Designing a minibinder against a Hymenobacter STAS/SEC14 domain-containing protein

Target sequence: MILTLPAIRAQFLASPSLLRFQWNTTCTNPQAFRQGMDSVAQLIEQKNIRQALVDMNDLPSMGLDDQAWVATTWLPRVAKGAVQRVALVLPMHNMYNQLVVESLVRTERAFMNYDIQFFSNTAEAADWLLGDEPPMLAALHSEWPYSNTVSSALAS

Starting binder, 66 residues: MELTKEEIKFIKDELKPAFPFAIENEEFRKEELKQLEYIEENIPEIKEEAEEYRKEIKEFEEKQKQ

Modelled complex:
């Protein structure tokens, strides 16, 4: 099921309880970034998400204040949930955001009591999460581009 | 690490104000400094701005004790 959240496009699979999300576009306002992140945390809690695929390619650049907010507020909130595996797709064209993500993972691992892996693309990340379940992997891939294709067509 | 000029400019601009949320609690400021240290270790071009940011936080904390 495709969900539209503030600044975030999300996909929920009920079995095996997976949430995929990606940022829609540029977000330079700290409130809009945090509102989208709060909506994701709410979904993780309400749906008892066990697996997450986080595509960071359109992640807004995070200043120190947003990084500190993620570390002190968002990560501890999510750590109380049911998440077991997280696949992070690194923003290959944004080295600063790669560094920020690495910094958060390294410095905040007390809140990351789950298996976390980095990937260069969504295909490898999805294979790691759902490689044992080919029908669910196929459903993930076939559902996502259907709505995203409309957005990409408008950008050309 | 090879950063674009735009990425370096963004980081330097984030450090120019004293700190946007100077009224945040002490735990928040400690976390900012922890993240800054990691970033500075990987981006030597921001070293002067990072030192100034640390000085401003220290001055703010000293004023809070008066």
């Amino acid at each position: 099921m495709i969900l539209t959240l503030p600044a975030i496009r999300a996909q929920f699979l009920a079995s095996p309880s997976l949430l995929r999300f990606q940022w829609n576009t540029t977000c330079t306002n700290p409130q809009a970034f945090r509102q989208g992140m709060d909506s994701v945390a709410q979904l993780i809690e309400q749906k008892n998400i066990r697996q997450a695929l986080v595509d960071m390619n359109d992640l807004p650049s995070m200043g120190l204040d947003d990084q500190a907010w993620v570390a002190t507020t968002w990560l501890p909130r999510v750590a109380k949930g049911a998440v077991q595996r997280v696949a992070l797709v690194l923003p290959m064209h944004n080295m600063y955001n790669q560094l920020v993500v690495e910094s958060l993972v390294r410095t905040e691992r007390a809140f990351m009591n789950y298996d976390i892996q980095f990937f260069s693309n969504t295909a490898e990340a999805a294979d790691w999460l759902l490689g044992d379940e080919p029908p669910m992997l196929a459903a993930l891939h076939s559902e996502w581009p259907y709505s995203n294709t409309v957005s990409s067509a408008l950008a050309s | 690490m090879e950063l674009t000029k735009e990425e370096i400019k963004f980081i330097k601009d984030e450090l120019k104000p004293a700190f946007p949320f100077a009224i945040e609690n002490e735990e928040f400021r400690k976390e900012e400094l922890k993240q800054l240290e990691y970033i500075e270790e990987n981006i030597p071009e921001i070293k002067e701005e990072a030192e100034e940011y640390r000085k401003e936080i220290k001055e703010f904390e000293e004023k809070q004790k008066q």

Every structure and binding effect described here was predicted by computation, not measured.

The first candidate combined M1H, L3F and E31V. In the binder's opening loop, M1 touched target M95 and L99, and L3 touched target M95 and Y96. E31, in helix 2, lay against target A68, A71 and T72, near the like-charged E108. In simulations, the candidate bound far more favorably than the starting design and became the incumbent. H1 kept only M95, F3 spanned M95, Y96 and L99, and V31 rested on A68 and T72. Fuller hydrophobic coverage and relief of charge repulsion may both have helped, but no change was tested alone.

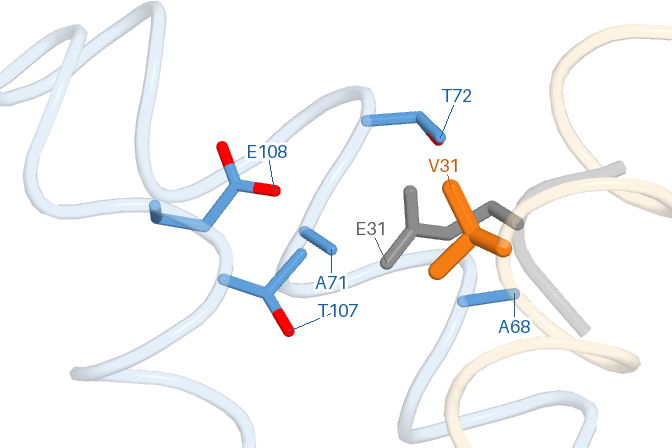
E31V near target A68, A71, T72, T107 and E108, with the old side chain gray, the new one orange and target residues blue. Only one of the repeated predictions is pictured each time, with dashes for its possible hydrogen bonds; the text goes by what most predictions agree on, which may be fewer bonds.

E14M replaced a glutamate in helix 1 that touched target G63. Per the model, it probably lowered affinity sharply. The binder adopted a different pose, with M14 against target S103, suggesting that a hydrophobic residue here favored another, poorer arrangement.

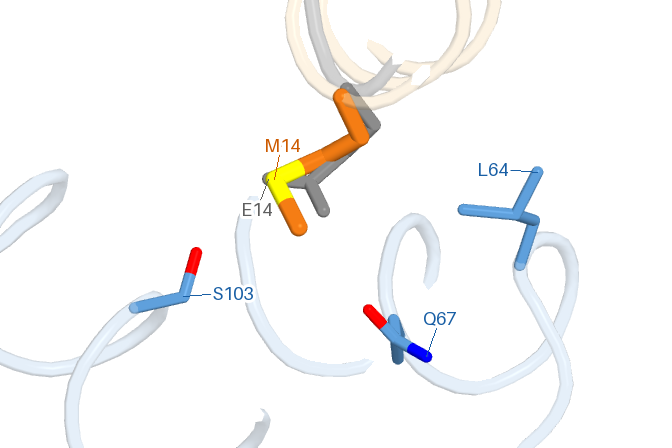
E14M near target L64, Q67 and S103, with the old binder superimposed on the new pose.

Q35A shortened a helix 2 residue that hydrogen-bonded to target Q67 and S103 and touched L104. The predicted comparison gave a large advantage to the incumbent. The candidate could not be placed reliably on the target. Alanine lacks glutamine's reach and its amide group, so the change probably removed a polar anchor.

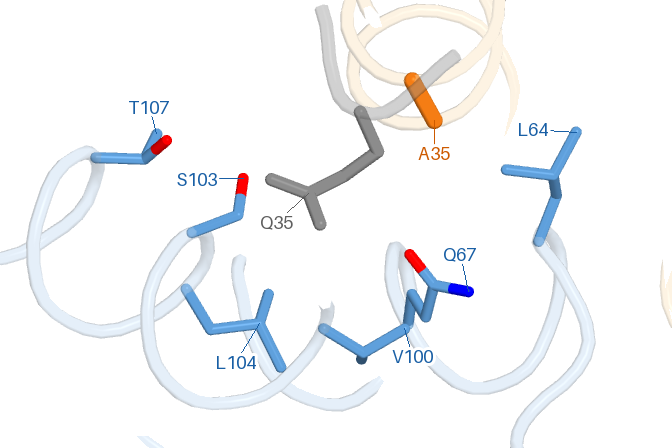
Q35A superimposed on the earlier pose, near target Q67, S103 and L104.

The next candidate carried F10H, Y38V and I57L. F10, in helix 1, covered target S61, M62, G63 and Y96. Y38, in helix 2, touched target L99 and S103, while I57, in helix 3, had no persistent target contact. Predicted binding was about unchanged, and the incumbent stayed. H10 touched only S61, to which it hydrogen-bonded, V38 kept L99, and L57 remained off the interface. Binder E7 lost its hydrogen bonds to the target backbone. The tie could have concealed opposing effects.

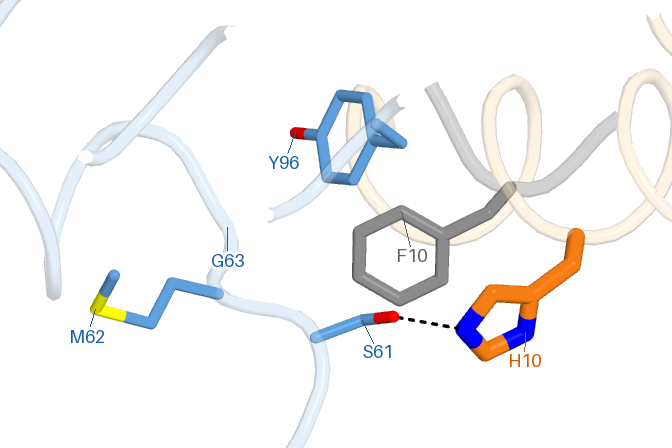
F10H beside target S61, M62, G63 and Y96.

E7M changed the helix 1 glutamate that lay against target M95 and Y96 and hydrogen-bonded to their backbone. For this binder, the modelled association was strongly disfavored relative to the incumbent. No dependable pose emerged. Methionine offers similar length but no carboxylate to accept hydrogen bonds from backbone amides, which likely explained the loss.

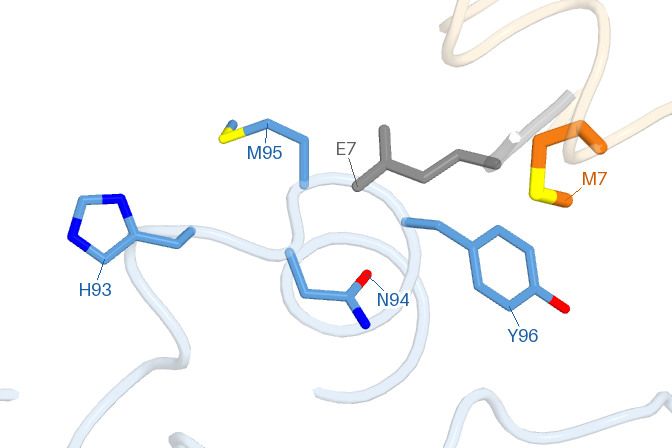
E7M superimposed on the earlier pose, near target N94, M95 and Y96.

E7A reduced the same side chain, with its bonds to target M95 and Y96, to a methyl group. In simulations, it bound far less favorably than the incumbent, and its placement was also uncertain. Since a small replacement fared like a long one, the missing carboxylate was a likelier cause than crowding.

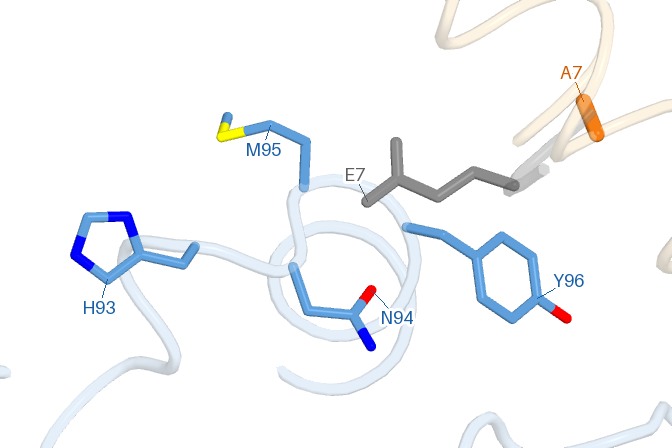
E7A superimposed on the earlier pose, near target N94, M95 and Y96.

F10L put an aliphatic side chain in place of the ring covering target S61 to G63 and Y96. The model indicated that it probably lowered affinity. L10 made no lasting target contact, and binder F3 lost target Y96 and L99. Hydrophobicity alone seemed insufficient here, perhaps because only the broad phenyl ring could bridge the target's loop and Y96.

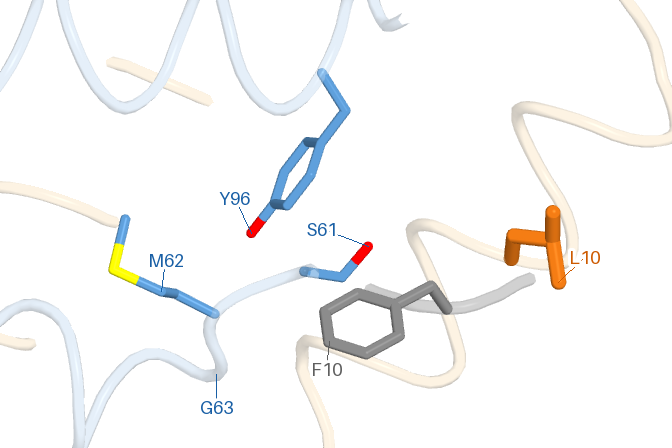
F10L beside target S61, M62, G63 and Y96.

Y53T altered a helix 3 tyrosine that touched target L64. In predicted binding, the advantage went to the incumbent. T53 only grazed L64, and binder F3 and E7 lost some of their contacts around target M95, Y96 and L99. Threonine was probably too short to fill the space the tyrosine had occupied.

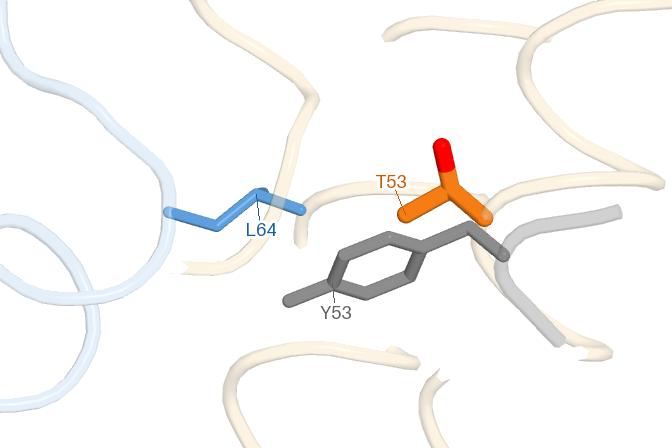
Y53T near target L64.

F10R, F28D and L36F were tried together. F10 covered target S61 to G63 and Y96, while in helix 2, F28 touched target D65, A68 and W69, and L36 touched target L64. The candidate showed far poorer computed binding and had no trustworthy pose. Losing the phenyl ring at position 10, placing an acid near target D65 and crowding target L64 were all plausible causes that could not be separated.

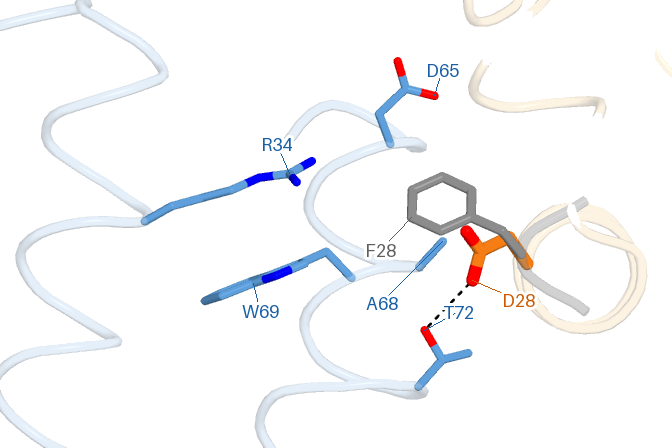
F28D near target R34, D65, A68, W69 and T72.

E27D removed one methylene from a helix 2 residue that touched target T72. Its predicted association was heavily disfavored relative to the incumbent, and the model could not settle on a pose. Aspartate keeps the charge but has less reach and suits helices less well. Even so, the contact with T72 hardly explained so large an effect.

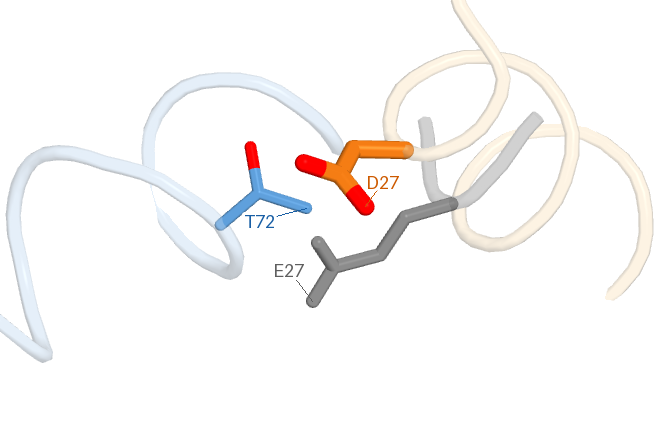
E27D superimposed on the earlier pose, near target T72.

Y53W enlarged the helix 3 ring that met target L64. In simulations, the candidate bound far less favorably than the incumbent, with no reliable placement. Together with Y53T, this suggested a space suited to tyrosine, which threonine underfilled and tryptophan overfilled, though the effect might also have run through the binder's own fold.

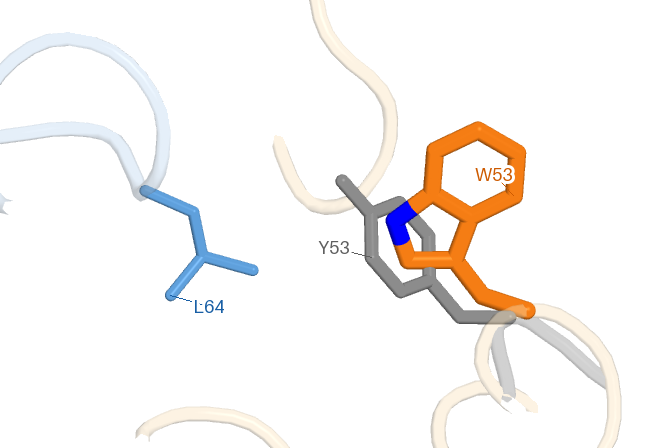
Y53W superimposed on the earlier pose, near target L64.

Y38V was then tried alone, replacing the tyrosine that lay against target L99 and S103. Per the model, it probably boosted affinity, and the candidate became the incumbent. V38 kept L99 and gave up S103, while binder V31 shifted from target T72 to A71. A compact hydrophobic group may have let helix 2 sit more comfortably, although the contacts offered no clear explanation.

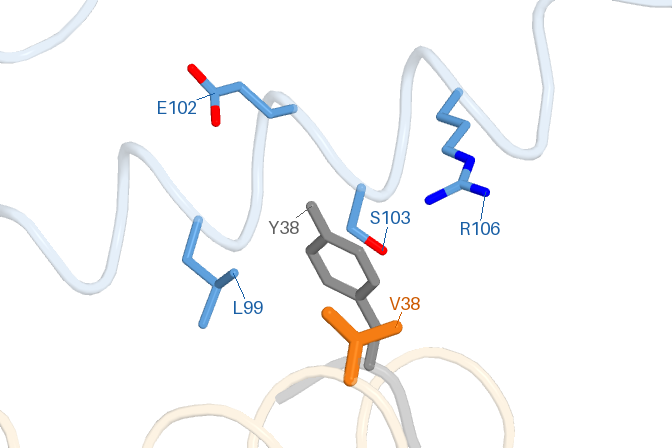
Y38V near target L99, E102, S103 and R106.

I57L was added next, at the helix 3 position with no persistent target contact. The predicted advantage went to the candidate by a wide margin, making it the new incumbent, with Y38V retained. L57 also stayed off the target, but binder E7 regained a hydrogen bond to the backbone of target Y96 that had lapsed with Y38V. Binder I11 reached target L64, while F28 left target A68 and W69. Leucine favors helices more than isoleucine does and may have adjusted the bundle from within. This design differed from the earlier tied candidate only in keeping F10, implying that F10H had cancelled the benefit of the other two changes.

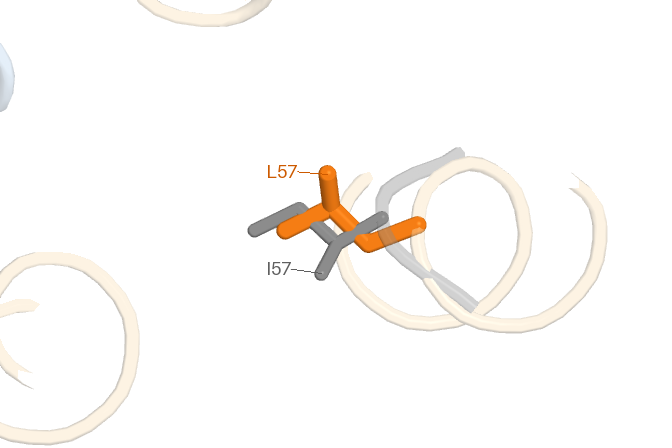
I57L, with no target residue close enough to be drawn.

E32Y replaced a helix 2 glutamate that touched target L64. The candidate showed much poorer predicted binding, and its position on the target was unresolved. Although an aromatic ring can pair well with leucine, tyrosine may have been too bulky at a site already surrounded by other binder side chains.

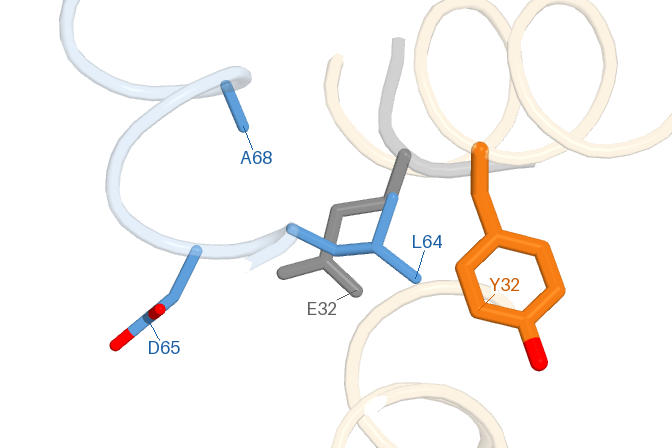
E32Y near target L64, D65 and A68.

E7L returned to the glutamate that touched target Y96 and hydrogen-bonded to the backbone of M95 and Y96. With leucine there, the computed association was far less favorable than the incumbent's, and no convincing pose was found. Like methionine and alanine, leucine cannot make those bonds, which again pointed to the carboxylate.

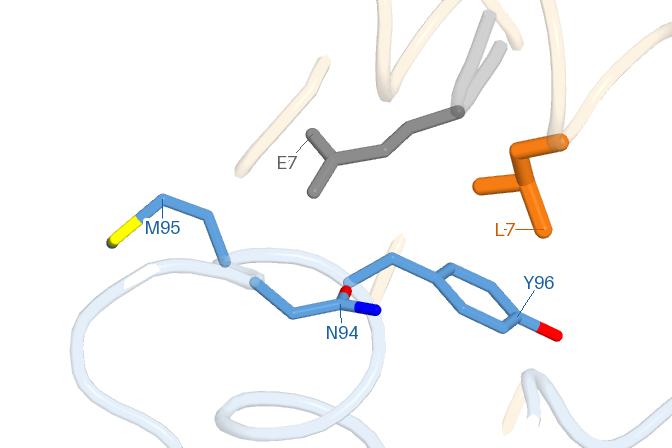
E7L superimposed on the earlier pose, near target N94, M95 and Y96.

E14I changed the helix 1 glutamate that touched target G63 and now lay near the like-charged D65. In simulations, the candidate bound far less favorably than the incumbent and could not be positioned with confidence. Any relief of repulsion was apparently outweighed. As with E14M, a hydrophobic side chain seemed ill-suited to this spot, though the contacts did not show why.

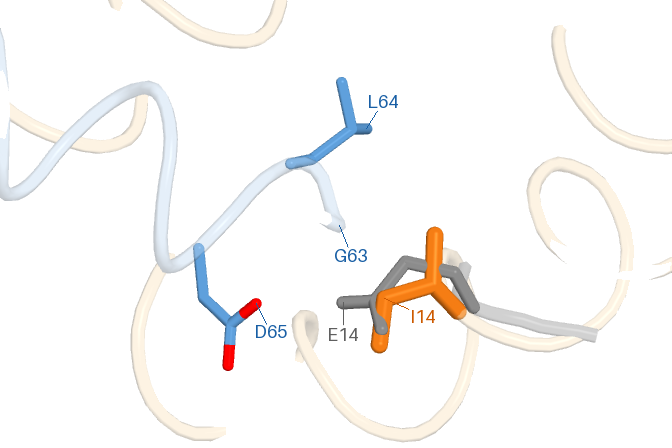
E14I superimposed on the earlier pose, near target G63, L64 and D65.

The best design overall carried M1H, L3F, E31V, Y38V and I57L. It had a confidently modelled interface and was predicted to bind far better than the starting design.

Final binder: HEFTKEEIKFIKDELKPAFPFAIENEEFRKVELKQLEVIEENIPEIKEEAEEYRKELKEFEEKQKQ

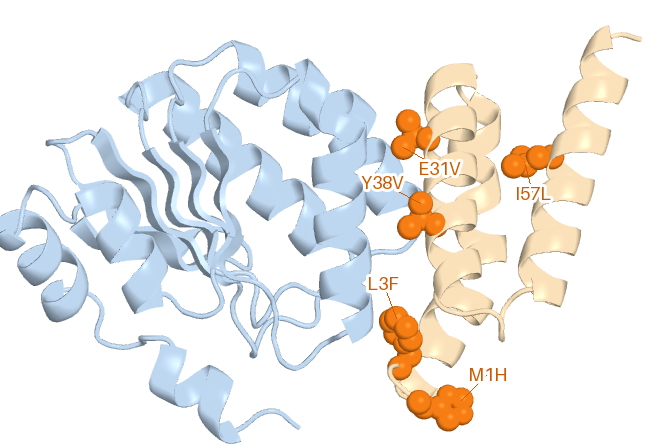
The whole final complex, with the target pale blue, the binder pale orange and side chains that differ from the start shown as orange spheres.

For this target, the predictions favor hydrophobic coverage held in place by specific polar contacts. Binder F3 covers target M95, Y96 and L99, and F10 bridges Y96 and the S61 to G63 loop. Binder I11, L15, A18 and L36 surround target L64, while F21 and V31 cover the surface around target A68. The polar anchors appear to be binder E7, whose carboxylate meets the backbone of target M95 and Y96, and Q35, whose amide meets target Q67 and S103.

The predictions also favor valine at binder position 38, leucine at 57, tyrosine at 53 and glutamate at 14, 27 and 32. F3 and V31 are supported only as part of a group with H1. The changes to avoid are nonpolar replacements at 7, 14 or 35, loss of the phenyl ring at 10, shorter side chains at 27 or 53, and added bulk at 32 or 53 beside target L64.